# Fitting a nanobody to a DUF3786 protein

A phenylalanine sits on a helix lined with glutamates, offering an oily ring amid negative charge. This is our site on the target, a DUF3786 domain-containing protein from Lachnospiraceae.

Target: MEKQGQSVGRKKFFQNIGDYFNGKTEELSFACEALHGKRLEKGDVAYKLNLFSFLSIILRFWEADEDFPPTMQILVDKNVVDYMHYETLMFAITHMFDRIKKICADVIN

Starting nanobody: QVQLVESGGGLVQPGRSLRLSCAASGYTSNFKRMAWYRQAPGKQRELVASILANGHTIYADSVKGRFTISRDNGKNTVYLQMNSLKPEDTAVYYCNVRAGSYWGQGTQVTVSS

In silico complex, binder last:
Amino acid sequence: MEKQGQSVGRKKFFQNIGDYFNGKTEELSFACEALHGKRLEKGDVAYKLNLFSFLSIILRFWEADEDFPPTMQILVDKNVVDYMHYETLMFAITHMFDRIKKICADVIN
Amino acid sequence: QVQLVESGGGLVQPGRSLRLSCAASGYTSNFKRMAWYRQAPGKQRELVASILANGHTIYADSVKGRFTISRDNGKNTVYLQMNSLKPEDTAVYYCNVRAGSYWGQGTQVTVSS
């Protein structure tokens, strides 16, 4: 479980990701399946994805509605910082989203 | 709303084939993604195969070379051709569409000697 921070940069990062996938939930689901994700409950799209053989994350996405913008949520084990620097974790998560975006772009064609 | 009607399941001997079909109704536009999942007793539901409207496909490693997913976009229908069936393929097979929001009732496939 990733603890919520008040960093403007981190908030902006997930807002931009949410905006990108709004209206693209089928493409997001296909990309998560291509990354061998396991389908979960809770969210318009929800998958357990392996960043590494020893570390899984939970991705949950909700499309925008009347009251809320689109929301991308990443959950990690709260103990992750015992064996990994936060900056390394964020680089891995960023790389995962870059892979997801590339897969989504390829399926549009 | 959206209804998914699955068919083609049954009891077969190892090495035989089955063809599953799933027709979607009540939807006004083609699904971009259609998929087959399966769930064996005591196990989590797992992806078998997924297909996009443009023909791109994904297969679980355990079924590659034996199963073929296909679709008829004009009929909103997805198929799963299952060849060389093994006892390990025994499961309830579910049709799944959109982002994973719509599931069929499931069709039982049993492979036993």

Every structure and binding effect here is predicted from computer-built interfaces, not measured. Numbering runs sequentially along each chain, and mutations are always the nanobody's.

## Arg33→His and Ser50→Asn

Q: What's the verdict on Arg33→His with Ser50→Asn?

A: Very unfavourable for predicted binding. Both original residues engage the target's Glu33, arginine by a salt bridge and serine by a hydrogen bond. The variant has no reliable pose, so its contacts are unknown.

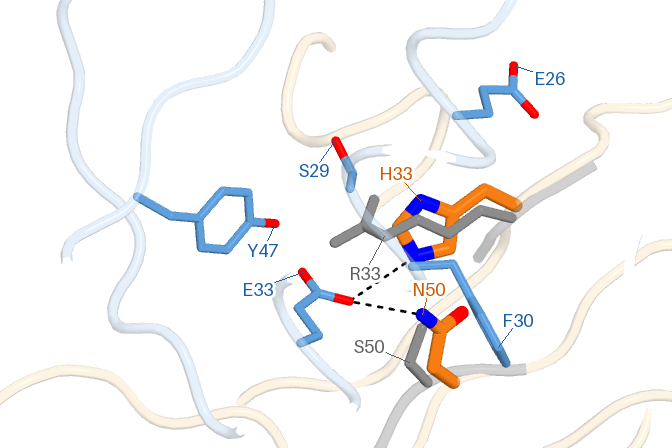
Arg33→His and Ser50→Asn near target Phe30 and Glu33, with old side chains gray, new ones orange and target residues blue. Dashes in these pictures mark polar contacts in a single prediction; a bond that most other predictions lack is treated as absent in the text.

## Lys32→Ile and Ser50→His

Q: How does Lys32→Ile with Ser50→His rank against the best design so far?

A: Far below it, with no dependable predicted pose. Isoleucine cannot reproduce lysine's salt bridge to target Glu27, and histidine may crowd serine's spot beside target Phe30.

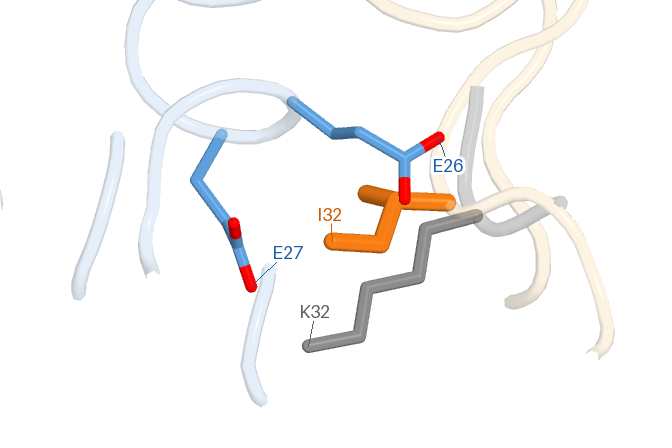
Lys32→Ile by target Glu26 and Glu27, overlaid on the earlier pose.

## Asn54→Leu

Q: Up, down or flat for Asn54→Leu?

A: Predicted binding goes sharply down, and placement is uncertain. This CDR2 asparagine hydrogen-bonds to the backbone of target Val107, which leucine's side chain cannot do.

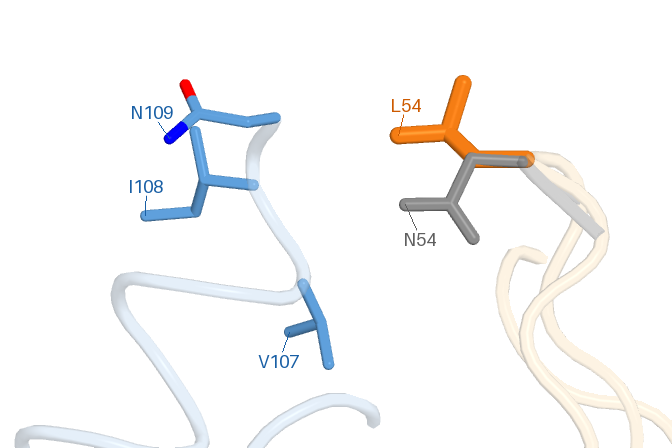
Asn54→Leu by target Val107, overlaid on the earlier pose.

## Asn54→Tyr and Gly100→Trp

Q: Which way do Asn54→Tyr and Gly100→Trp push affinity?

A: Far down, the prediction says, without a convincing pose. In CDR3, Gly100's backbone hydrogen-bonds to target Arg39. Either new ring might obstruct a close backbone approach.

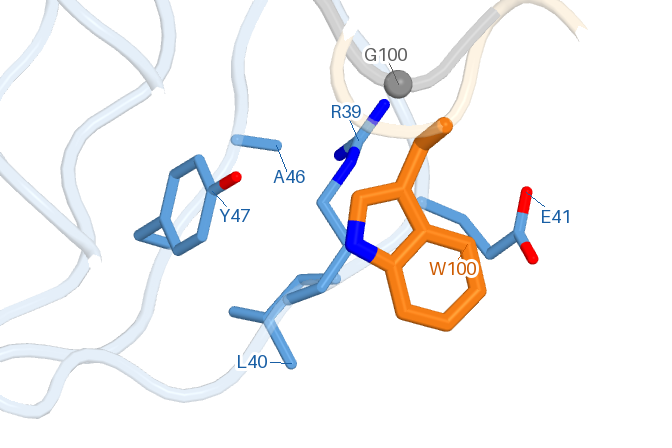
Gly100→Trp by target Arg39, overlaid on the earlier pose.

## Leu52→Ala and Ile58→Phe

Q: Does Leu52→Ala with Ile58→Phe raise binding?

A: No, predicted binding plunges and the pose is unresolved. Both original side chains rest against target Phe30. Shrinking one while enlarging the other may spoil that fit.

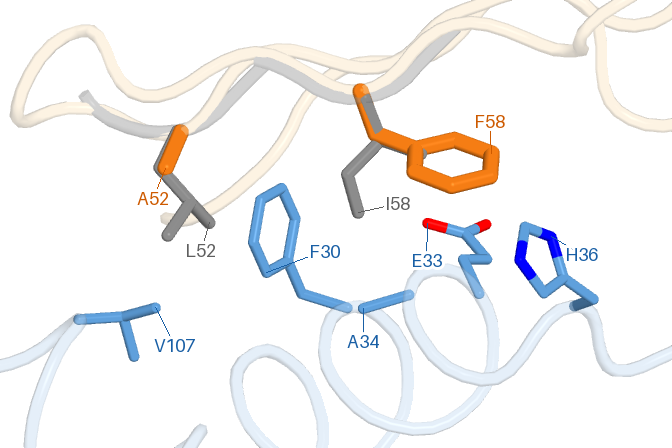
Leu52→Ala and Ile58→Phe around target Phe30, overlaid on the earlier pose.

## His56→Asn and Ile58→Thr

Q: What verdict do His56→Asn and Ile58→Thr get?

A: Strongly unfavourable, with no trustworthy predicted pose. His56 covers target Phe30 and Val107, while Ile58 meets target Phe30, Glu33 and Ala34. Small polar replacements may suit this largely oily patch poorly.

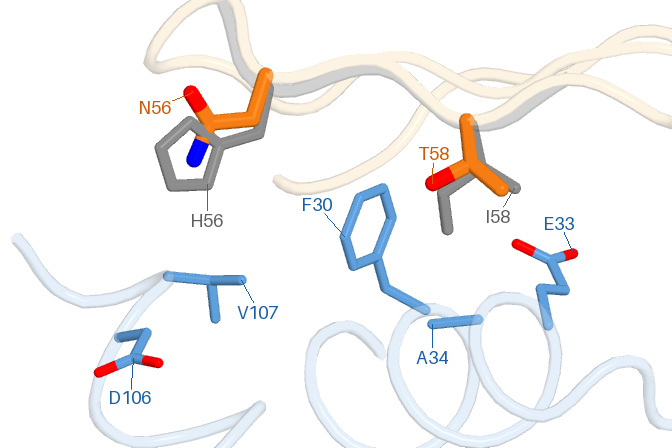
His56→Asn and Ile58→Thr near target Phe30 and Val107, overlaid on the earlier pose.

## Leu52→Ile and Ile58→Val

Q: Where does Leu52→Ile with Ile58→Val rank?

A: Above the best design so far in predicted binding, so both carry forward. Ile52 keeps target Phe30 and Val107 and adds Glu27, while Val58 retains isoleucine's partners. The nanobody's Asn54 also settles against target Val107. Staying hydrophobic while changing shape plausibly refines the fit, though neither mutation is tested alone.

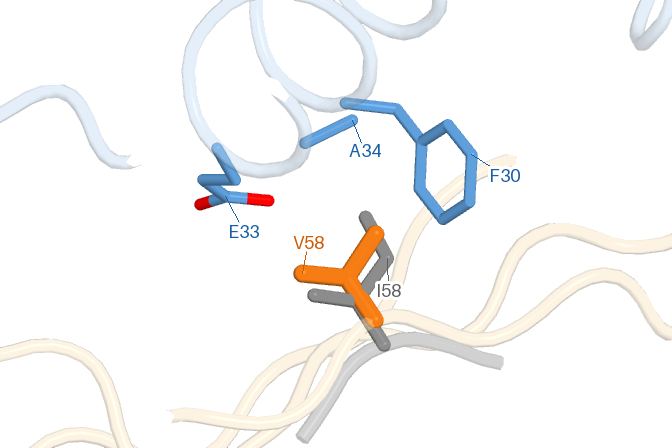
Ile58→Val beside target Phe30, Glu33 and Ala34.

## Ser50→Asn and Ser101→Glu

Q: Is binding up, down or flat with Ser50→Asn and Ser101→Glu?

A: Steeply down in the prediction, with no settled pose. Ser101 only grazes target Arg39, whereas Ser50 bonds to target Glu33. Space at 50 may be tight, but every larger residue tried there comes with a second mutation.

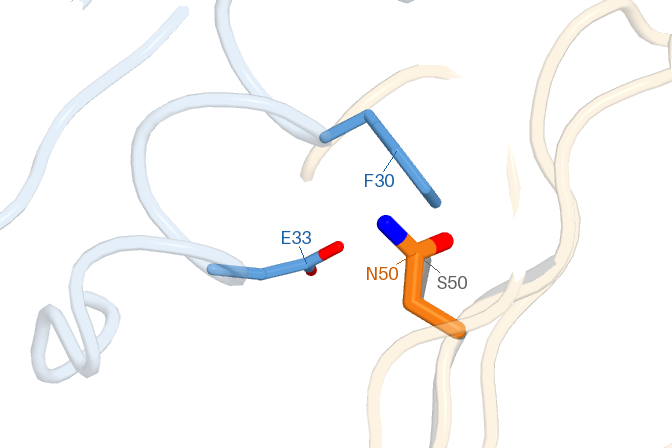
Ser50→Asn by target Phe30 and Glu33, overlaid on the earlier pose.

## Lys32→Arg

Q: Does Lys32→Arg push affinity up or down?

A: Predicted affinity falls heavily, and the pose is doubtful. Lysine, in CDR1, lies against target Glu26 and pairs with Glu27. Arginine keeps the charge, so side-chain shape probably matters too.

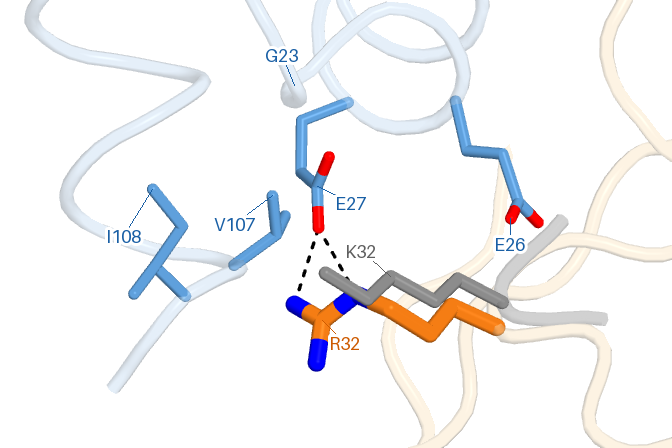
Lys32→Arg near target Glu26 and Glu27.

## Arg33→Met and Arg98→Lys

Q: Do Arg33→Met and Arg98→Lys raise binding?

A: They don't; predicted binding is much weaker. Met33 still touches target Glu26 and Phe30 but gives up Ser29 and the Glu33 salt bridge, a plausible cost. Lys98 meets target Glu26 as arginine does, while the nanobody's Lys32 loses its backbone bond there.

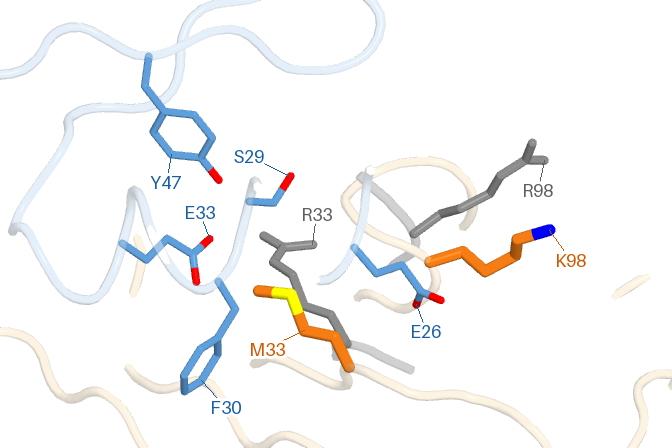
Arg33→Met and Arg98→Lys with target Glu26, Phe30 and Glu33.

## Thr57→Ser

Q: What's your verdict on Thr57→Ser?

A: Neutral; predicted binding is about flat, and threonine stays. Either residue merely brushes target Phe30. The nanobody's Asn54 loses its contacts with target Val107 at no evident cost, so that hydrogen bond alone may not explain the Asn54→Leu result.

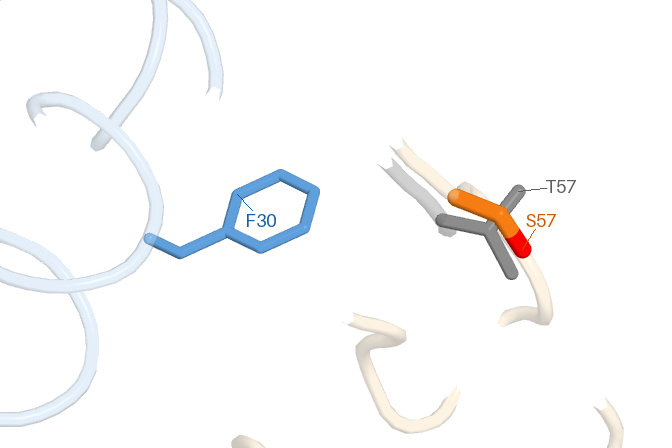
Thr57→Ser beside target Phe30.

## Asn54→Phe and Gly100→Trp

Q: How should Asn54→Phe with Gly100→Trp be ranked?

A: Far below the best design so far, without a credible predicted pose. Phenylalanine cannot copy asparagine's hydrogen bond to target Val107, and tryptophan again adds bulk near target Arg39. Either could be responsible.

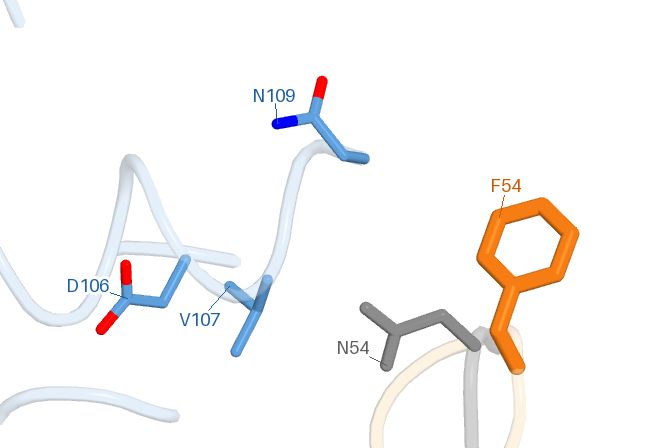
Asn54→Phe by target Asp106 and Val107, overlaid on the earlier pose.

## Ser101→Leu

Q: Up, down or flat with Ser101→Leu?

A: Far down in predicted binding, with placement unclear. Serine hardly reaches target Arg39, so the contacts don't explain this.

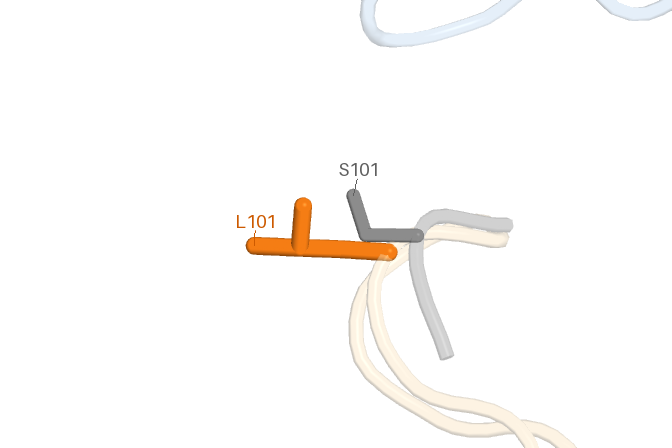
Ser101→Leu, with no target residue close enough to draw.

## Arg33→Asp and Ile52→Tyr

Q: Where do Arg33→Asp and Ile52→Tyr send affinity?

A: A long way down, as predicted, and the nanobody docks differently. Both positions leave target Phe30: Asp33 meets target Lys42, Gly43 and Trp62, and Tyr52 meets Glu41 and Lys42. The original site's glutamates may repel aspartate.

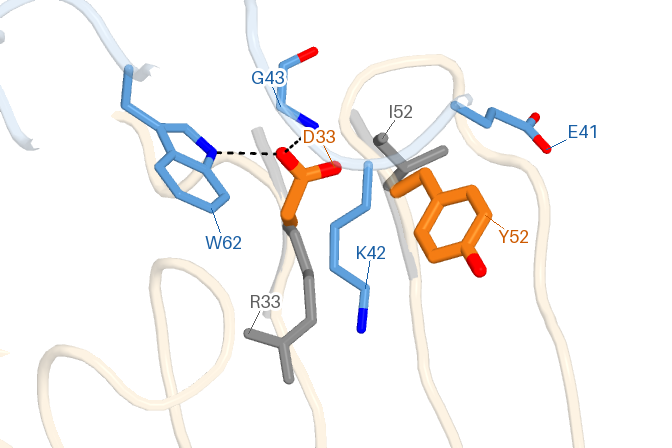
Arg33→Asp and Ile52→Tyr near target Glu41, Lys42, Gly43 and Trp62, with the old binder overlaid on the new pose.

## Arg33→Lys

Q: Does Arg33→Lys improve binding?

A: No, it greatly lowers predicted binding and leaves the pose uncertain. Arginine spans target Glu26, Ser29 and Phe30 while pairing with Glu33. Lysine keeps the charge but perhaps lacks the reach or flat tip for that fit.

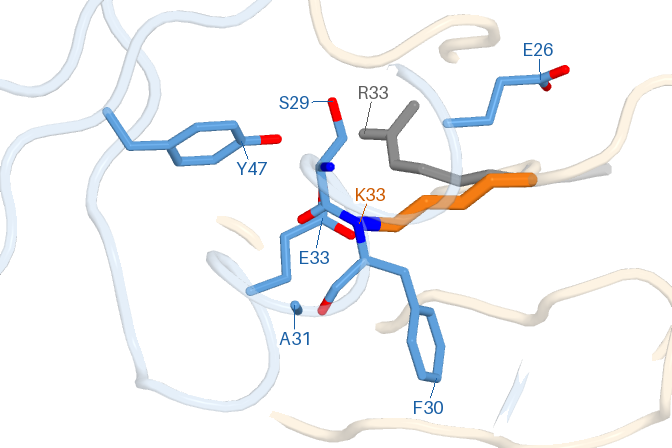
Arg33→Lys near target Phe30 and Glu33, overlaid on the earlier pose.

## Arg33→Tyr

Q: What verdict would you give Arg33→Tyr?

A: Favourable; predicted binding rises, and tyrosine is kept. It preserves the backbone bond to target Glu26, lies against Glu26, Phe30 and Glu33, and replaces the Glu33 salt bridge with a hydrogen bond. The nanobody's Tyr37 also gains a hydrogen bond to target Arg39, though Ile52 loses its Glu27 contact. Position 33 seems to need a long, flat side chain with a hydrogen-bond donor, charged or not.

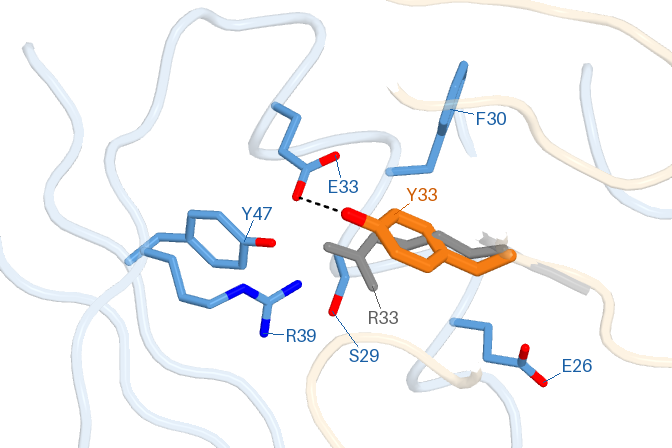
Arg33→Tyr among target Glu26, Phe30 and Glu33.

## His56→Ala and Arg98→Gly

Q: How does His56→Ala with Arg98→Gly rank?

A: Above the best design so far in predicted binding, and both are kept. Ala56 holds on to target Phe30 but releases Val107, and Gly98 only skims target Glu26, which arginine leans on. Reduced contact doesn't explain the gain, and neither mutation can be credited alone.

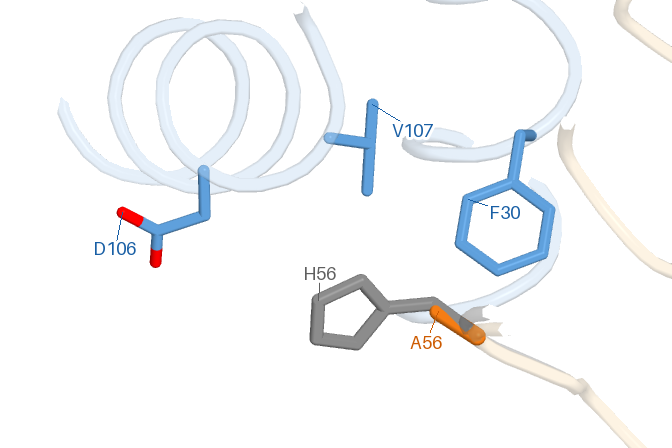
His56→Ala near target Phe30, Asp106 and Val107.

## What this target wants

The best design overall combines Arg33→Tyr, Leu52→Ile, His56→Ala, Ile58→Val and Arg98→Gly. It is predicted to bind far better than the start, with a confidently modelled interface.

Final nanobody: QVQLVESGGGLVQPGRSLRLSCAASGYTSNFKYMAWYRQAPGKQRELVASIIANGATVYADSVKGRFTISRDNGKNTVYLQMNSLKPEDTAVYYCNVGAGSYWGQGTQVTVSS

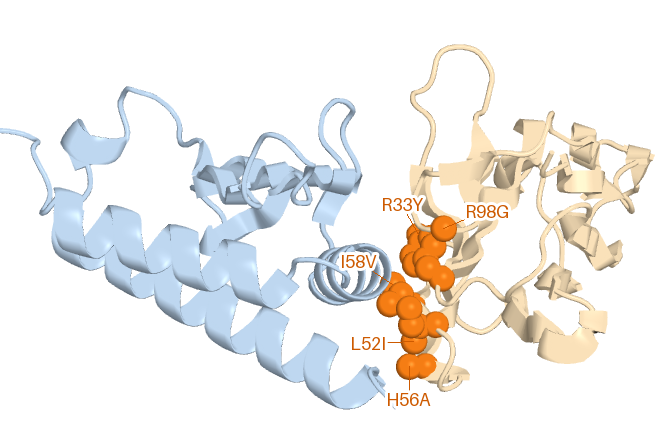
The final complex, with the target pale blue, the nanobody pale orange and changed side chains as orange spheres.

The predictions favour surrounding target Phe30 with the nanobody's Tyr33 and compact hydrophobic residues: Ile52, Ala56 and Val58. Target Glu33 wants hydrogen-bond donors, supplied by Tyr33, Ser50 and the framework's Tyr37.

At the edges, they favour keeping Lys32 against target Glu26 and Glu27, and a small polar Asn54 by target Val107, now bonded to the backbone of target Asp106. Target Arg39 takes hydrogen bonds from the nanobody's Tyr37 and the backbone of Ala99.

They argue against arginine at nanobody position 32, lysine at 33 and leucine at 54 or 101. Larger residues at 50 or 100, and aromatic rings at 52, 54 or 58, also look risky, though that evidence comes only from paired mutations.